# Shaping a nanobody against a Photorhabdus RelE/ParE toxin

A tyrosine on a helix stands out at this site, offering both an aromatic ring and a hydrogen-bonding hydroxyl. It belongs to the target, a RelE/ParE family toxin from a Photorhabdus type II toxin-antitoxin system. All structures and outcomes here are computed predictions, not laboratory measurements.

Target: MSSVIVTPAATRDINRLIDFLYQRDTVAAKSALSIISKHIQALESNVLSGRPTEIYPLFELIIPFGGTGYILLYRELPGSNTRYILAIRHQREINYKH

Starting nanobody: QVQLVESGGGLVQPRGSLRLSCAASGFTYEIIIMSWYRQAPGKEREMVSTISVGRGRKNYSDSVKGRFTISRDNAKNTVYLHMNSLKPEDTAVYYCNAVSVVSEPWGQGTQVTVSS

Predicted complex (target, then binder):
């Protein structure tokens, strides 16, 4: 059985991304937060898996939203049942903000 | 487990007031957005008001703007809906919703009835 831990840095990323949308469209902000939460839950239940990055043991999951989306970075070590959510960015951002 | 417990509904006369409460408990991760929705018989559930927990940003549907106020008590992890100048069309079941990074539970709902 797998589990998920959302790091404080990833939580700050989610708050930043959602606050940006909330200022422009609160319906979109709530929808985006819901979709992010559902993808995190899917990682927890092992219904979804991200793809490996160039840096072991880091993985990325694409979270589609509208015409764009978010990219979630997580760590999973062999033999561990736990995925650590490290960061989330909008796909148009060049890099993670921490 | 995560829970939202709503209270404060009831029967009220037109132009009356009510305060709804939604107490959140059992969350492992901070709540990011809390919301009030309502559903009248035969209608779809509609957004009434939202509040972002971090920055305290508030939003209201056009139908309640100026009459309803959302507020939050950080110490008790509770959100309120202060409803003033109530109209018969405000009659509905009011639902609380909270979204964290891993969950988005709904409360059981509380009935508000504004007699005509």
């Amino acid at each position: 059985m797998s589990s998920v831990i959302v790091t404080p840095a990833a939580t700050r990323d989610i708050n930043r991304l959602i606050d940006f949308l909330y200022q422009r469209d609160t319906v979109a902000a709530k929808s985006a937060l819901s979709i992010i939460s559902k993808h995190i839950q899917a990682l927890e239940s092992n219904v979804l898996s991200g793809r490996p990055t160039e840096i072991y043991p880091l993985f990325e999951l694409i979270i589609p939203f509208g015409g764009t989306g978010y990219i979630l970075l997580y760590r999973e070590l062999p033999g561990s049942n736990t995925r650590y959510i490290l960061a989330i960015r909008h796909q148009r951002e060049i890099n993670y903000k921490h | 487990q995560v829970q939202l417990v709503e209270s404060g509904g009831g029967l009220v006369q037109p132009r009356g007031s009510l305060r709804l409460s939604c107490a959140a408990s059992g969350f492992t991760y901070e709540i990011i957005i809390m919301s009030w929705y309502r559903q009248a018989p035969g209608k779809e559930r509609e957004m009434v008001s939202t509040i972002s927990v971090g920055r305290g940003r508030k939003n209201y549907s056009d139908s309640v703007k100026g009459r309803f106020t959302i507020s939050r008590d950080n110490a008790k992890n509770t959100v309120y809906l202060h409803m003033n100048s109530l109209k018969p069309e405000d009659t509905a079941v009011y639902y609380c919703n909270a979204v964290s990074v891993v969950s988005e539970p709904w409360g059981q709902g509380t009935q508000v009835t504004v007699s005509s």

Numbering runs sequentially along each chain rather than by an antibody scheme. Each round mutates the reference, meaning the best nanobody so far.

## Round 1: Y29->R/V102->T

Problem: What do arginine in CDR1 and threonine in CDR3 do together?

Solution: The variant is predicted to bind far more weakly. In the reference, Y29 lies against target V6 and hydrogen-bonds to its backbone, while V102 makes a backbone hydrogen bond with target Q41. The variant has no reliable pose, and the mutations' effects cannot be separated.

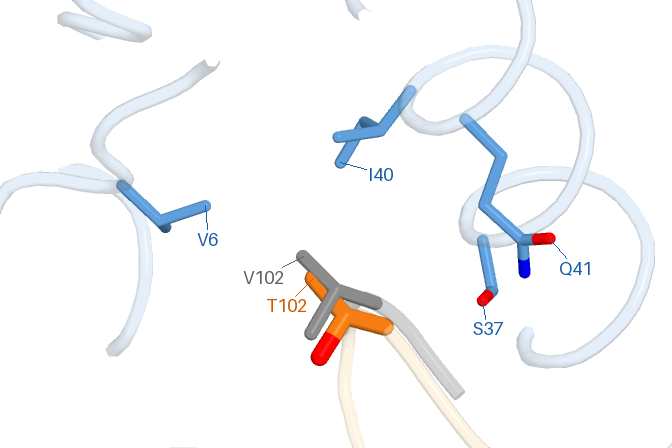
V102->T beside target V6, S37, I40 and Q41, with the old side chain gray, the new orange and the target's residues blue. Dashes in these pictures mark polar contacts in a single prediction; the discussion ignores those that don't recur across predictions.

## Round 2: Y29->I

Problem: How does isoleucine alone fare at this CDR1 position?

Solution: It is far inferior by the score, and the binder's placement becomes uncertain. Isoleucine is hydrophobic but lacks the ring and hydroxyl that probably secure Y29 to the target strand at V6.

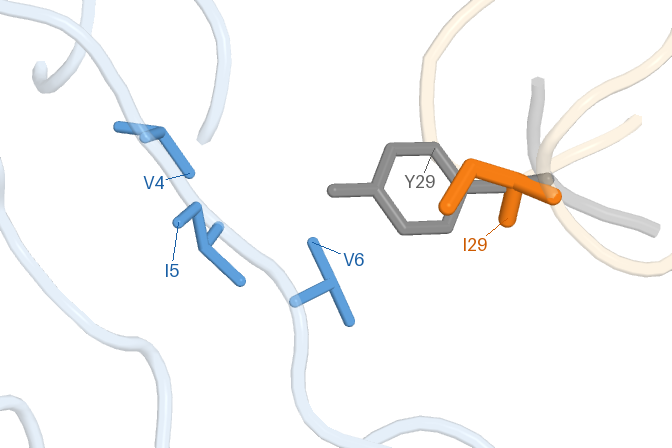
Y29->I beside target V4, I5 and V6.

## Round 3: N97->W

Problem: What happens with tryptophan at the base of CDR3?

Solution: Much weaker binding is predicted. N97 hydrogen-bonds to target K30, and a bulky indole may neither fit there nor accept that bond. No dependable pose emerges to confirm this.

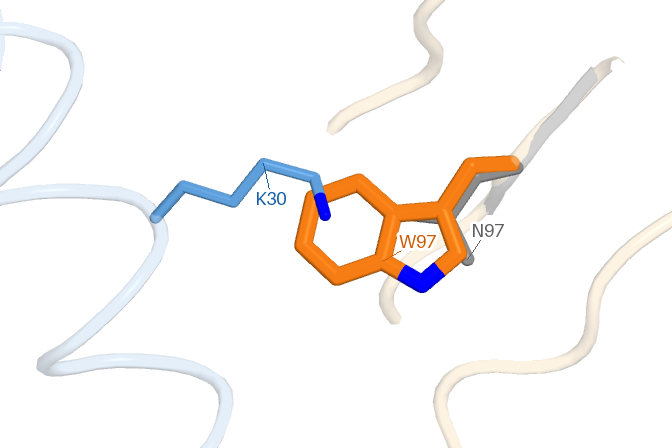
N97->W, overlaid on the earlier pose, near target K30.

## Round 4: N97->R/S103->N

Problem: How does CDR3 respond to two larger polar residues?

Solution: By the score, the pair is far inferior, with no settled pose. The reference has N97 bonded to target K30 and a backbone hydrogen bond between S103 and target S37. Arginine might repel the lysine, though S103->N could also contribute.

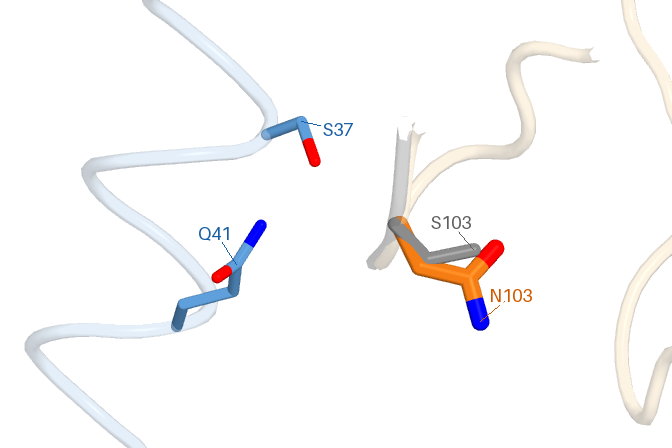
S103->N near target S37 and Q41.

## Round 5: V101->D

Problem: What does aspartate do in the middle of CDR3?

Solution: Predicted binding is far weaker. V101 rests on target V6 and I14, a hydrophobic patch where burying a charge is probably costly. The variant cannot be placed with confidence.

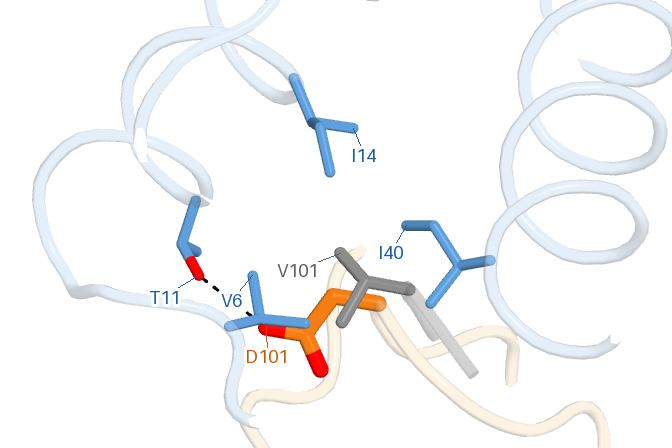
V101->D among target V6, T11, I14 and I40.

## Round 6: I32->G/N97->T

Problem: What follows from glycine in CDR1 and threonine in CDR3?

Solution: The result is far inferior by the score and lacks a trustworthy pose. Glycine removes the side chain that meets target L33, and threonine may not reach target K30 as N97 does. Either could be responsible.

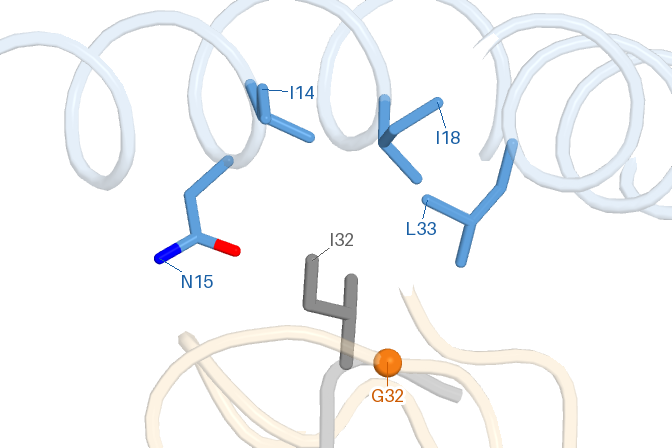
I32->G near target I14, N15, I18 and L33.

## Round 7: V101->P

Problem: How does proline compare with valine in the middle of CDR3?

Solution: This variant is predicted to bind far more tightly and becomes the reference. P101 keeps valine's contacts with target V6 and I14 and the backbone hydrogen bond with S37. Elsewhere, binder N59 gains a backbone hydrogen bond with target Y22. Proline may stiffen the loop in a suitable shape while remaining nonpolar.

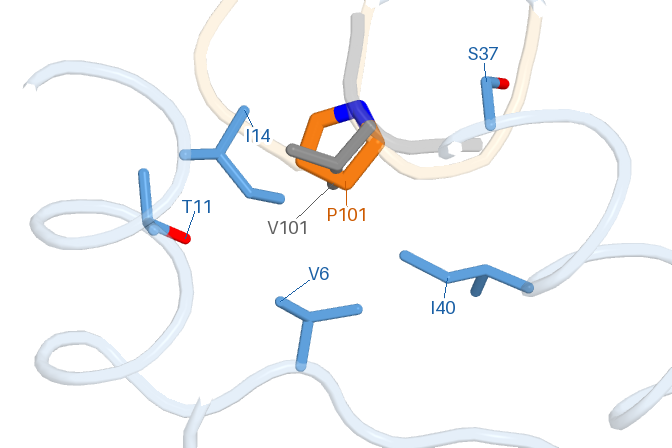
V101->P among target V6, I14, S37 and I40.

## Round 8: I51->P

Problem: What does proline do in CDR2?

Solution: It is inferior by the score. I51 only grazes target Y22, whereas P51 contacts Y22 and T26, and binder E104 gains a salt bridge to target K30. However, target Y22 loses its packing with binder I33 and a hydrogen bond with T50, and binder E30 stops packing against target T11. Proline may distort the surrounding backbone.

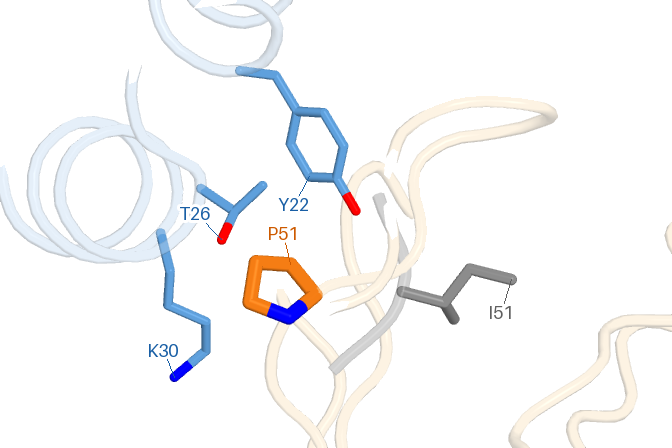
I51->P near target Y22, T26 and K30, with the old binder overlaid on the new pose.

## Round 9: V102->Q/E104->Y

Problem: How do glutamine and tyrosine fare late in CDR3?

Solution: The model predicts much weaker binding and finds no reliable pose. V102 only brushes the target, but E104 hydrogen-bonds to target S34 and forms a salt bridge with K38. Losing that carboxylate is a plausible cause, though it is not tested alone.

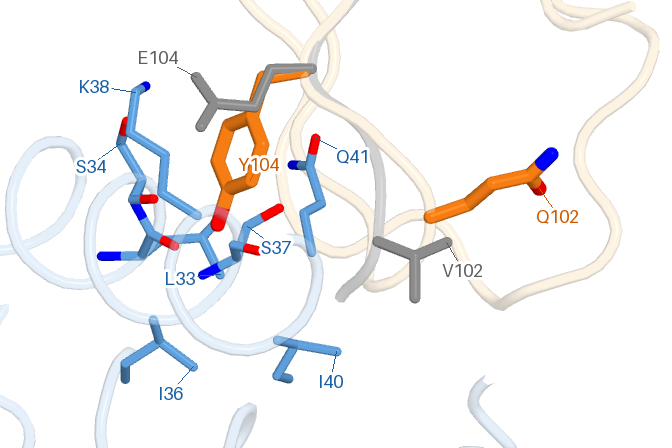
V102->Q/E104->Y, overlaid on the earlier pose, near target S34, S37, K38 and Q41.

## Round 10: N59->D

Problem: What changes when a CDR2 amide becomes an acid?

Solution: Predicted binding is about the same, and the reference keeps N59. The similarly shaped aspartate still touches and hydrogen-bonds to target T26. Its contacts with target Y22 disappear, as does binder T50's packing there, apparently at little net cost.

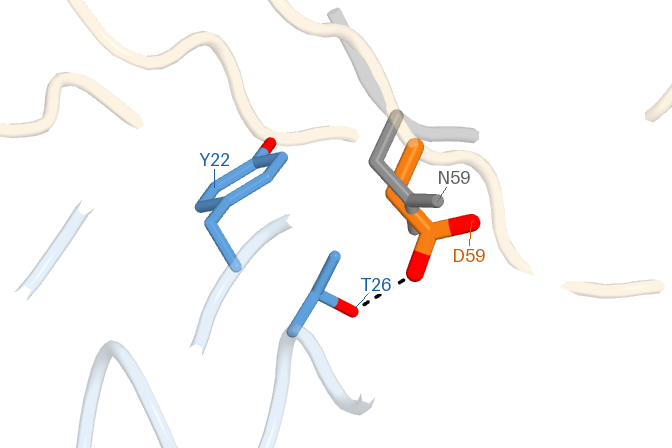
N59->D beside target Y22 and T26.

## Round 11: G54->R

Problem: What comes of replacing a CDR2 glycine with arginine?

Solution: The variant is superior by the score, so R54 is carried forward. Glycine has no consistent target contact, while arginine reaches target N15. The added contact surface is a likely explanation, since no new salt bridge appears.

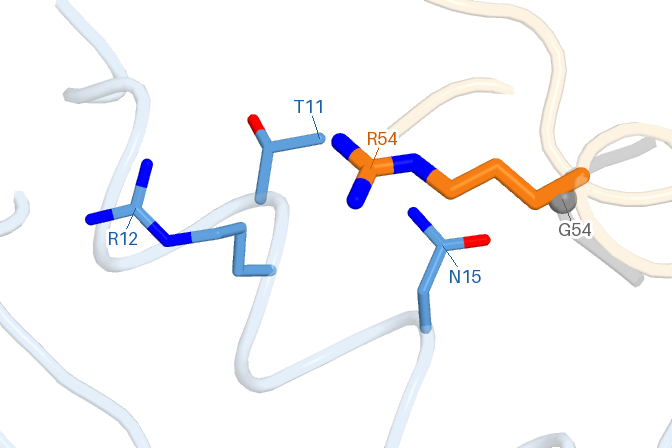
G54->R near target T11, R12 and N15.

## Round 12: R57->Y/P101->A

Problem: How do tyrosine in CDR2 and alanine in CDR3 combine?

Solution: The design is predicted to bind more weakly. Y57 retains contacts with target Y22 and Q23 but forfeits the salt bridge to D19. A101 still meets target V6 but no longer I14. Both losses may matter.

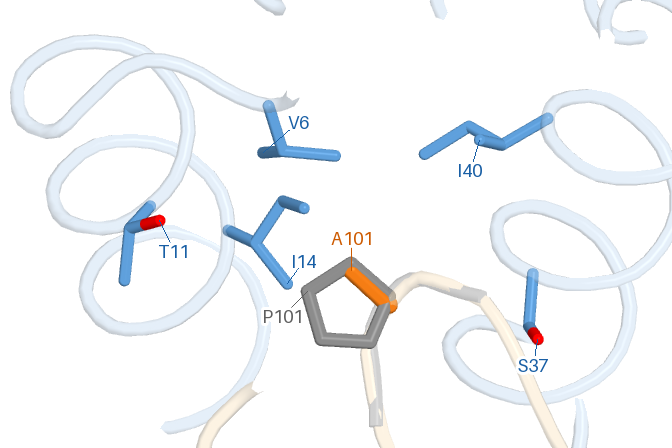
P101->A among target V6, I14, S37 and I40.

## Round 13: R54->K

Problem: Does it matter which positive residue occupies this CDR2 position?

Solution: The two are about level by the score, and R54 stays. Lysine lies against target N15 just as arginine does, suggesting that a long side chain suffices without the guanidinium group.

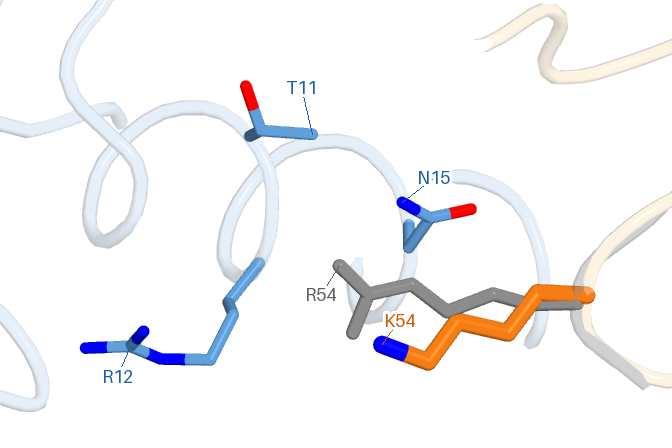
R54->K near target T11, R12 and N15.

## Round 14: T50->R/V99->W

Problem: What do larger side chains do in CDR2 and CDR3?

Solution: Binding is expected to be far weaker. T50 hydrogen-bonds to target Y22 and nestles against Y22 and T26, while V99 sits on target K30 and L33. The replacements may crowd these close contacts, but the variant has no credible pose to inspect.

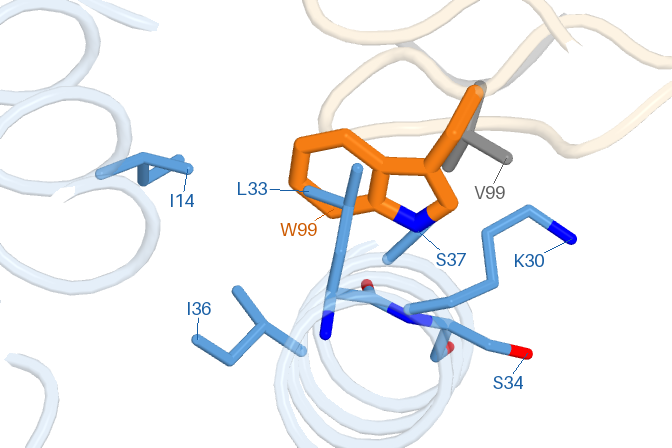
V99->W, overlaid on the earlier pose, near target K30, L33, S34 and S37.

## Round 15: Y29->V/E30->D

Problem: What happens when two CDR1 neighbors are shortened?

Solution: The pair proves far inferior by the score. V29 still touches target V6 but loses the hydrogen bond to its backbone. D30 hardly reaches target T11 and lacks E30's hydrogen bond to target N15. Reach and polar bonding seem important, though neither mutation is isolated.

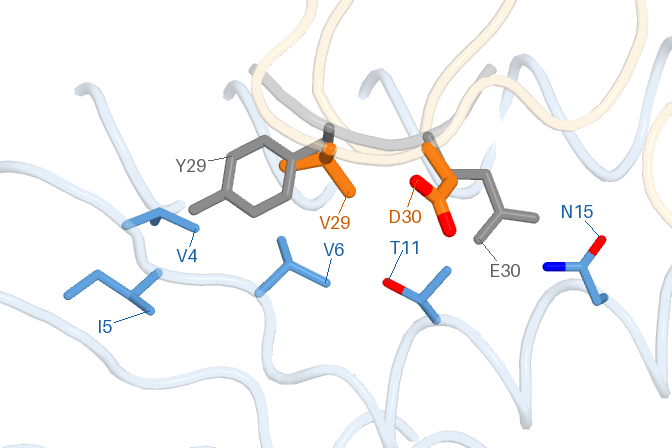
Y29->V/E30->D beside target V6, T11 and N15.

## Round 16: S100->D/P101->V

Problem: How does CDR3 fare with aspartate beside a restored valine?

Solution: Weaker binding is predicted. D100 keeps the backbone hydrogen bond with target S37, while V101 covers target V6 and I14 but loses its own bond with S37. Packing also lapses between binder I32 and target I14, and between binder E104 and target S34, although binder V102 gains a backbone bond with target Q41. Removing proline probably contributes, given round 7.

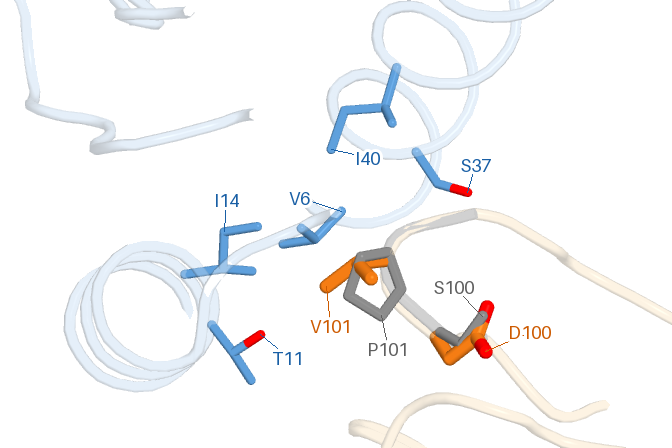
S100->D/P101->V near target V6, I14 and S37.

## Round 17: I32->Y/E104->W

Problem: What do aromatic residues in CDR1 and CDR3 bring?

Solution: The variant is far inferior by the score and docks differently. Position 32 leaves target I14, N15 and L33 for S37, K38 and Q41. Position 104 leaves target S34 and K38 for the patch around V6, I14 and L33. Tryptophan's new contacts apparently do not make up for the lost arrangement.

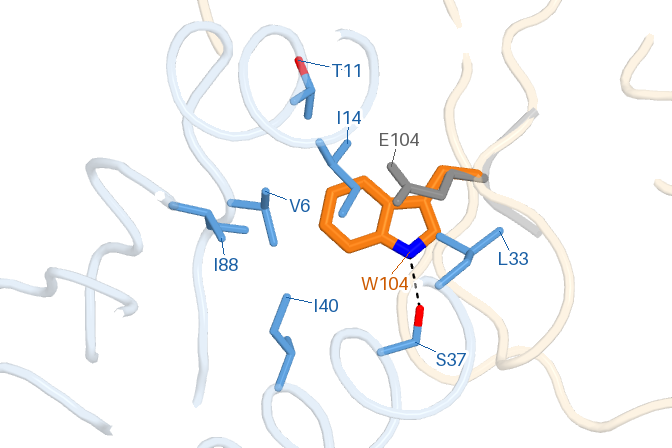
E104->W among target V6, I14, L33 and I40, with the old binder overlaid on the new pose.

## Round 18: S52->L/R55->Y

Problem: How do leucine and tyrosine perform together in CDR2?

Solution: The design is predicted to bind more tightly and becomes the reference. L52 keeps serine's contact with target Y22 and adds D19. Y55 gives up the salt bridge to target D19 but lies against both D19 and N15. Broader packing along the helix may outweigh the lost charge pair, especially as binder R57 still pairs with D19. The credit belongs to the mutations jointly.

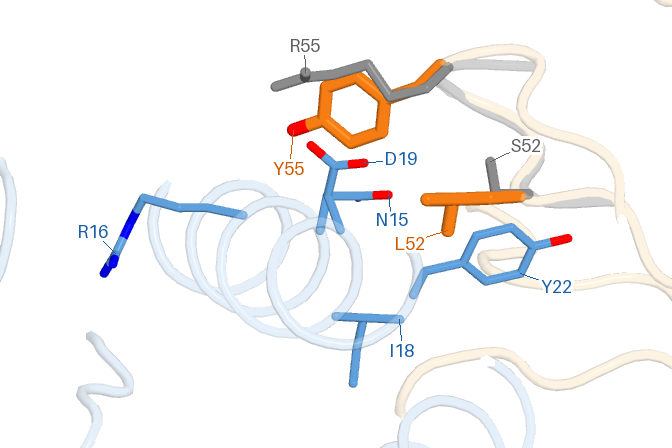
S52->L/R55->Y beside target N15, D19 and Y22.

## The resulting design

The best design carries S52->L/G54->R/R55->Y/V101->P. It has a confidently modelled interface and is predicted to bind far more tightly than the start.

Final nanobody: QVQLVESGGGLVQPRGSLRLSCAASGFTYEIIIMSWYRQAPGKEREMVSTILVRYGRKNYSDSVKGRFTISRDNAKNTVYLHMNSLKPEDTAVYYCNAVSPVSEPWGQGTQVTVSS

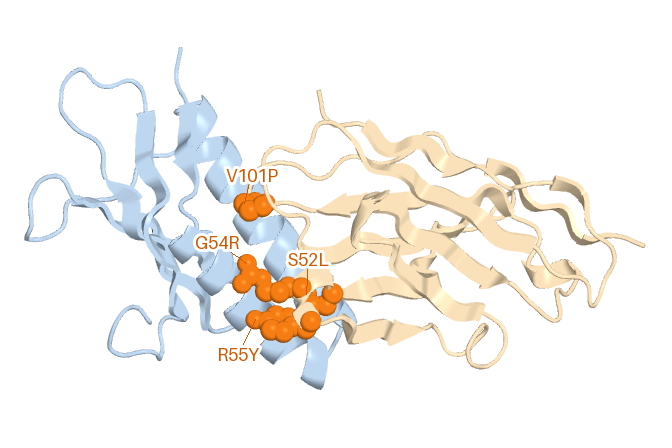
The final complex, with the target pale blue, the binder pale orange and side chains that differ from the start as orange spheres.

## What this target wants

The predictions favor a compact nonpolar residue at binder position 101, with proline the best tried, over target V6 and I14. Along the target helix bearing N15, D19 and Y22, they favor broad CDR2 coverage: L52 together with Y55, and a long arginine or lysine at 54. Binder T50 and R57 hold target Y22 and D19, while position 59 accepts asparagine or aspartate.

The favored designs also keep binder I32, I33 and V99 against target L33, surrounded by polar links: binder Y29, E30, N97 and E104 reach the target's V6 backbone, N15, K30 and K38, respectively.

The predictions disfavor aspartate at 101, isoleucine at 29, tryptophan at 97 and proline at 51. Paired mutations also suggest, less firmly, avoiding bulk at 50 and 99, drastic size changes at 32, a shorter acid at 30 and loss of charge at 57 or 104.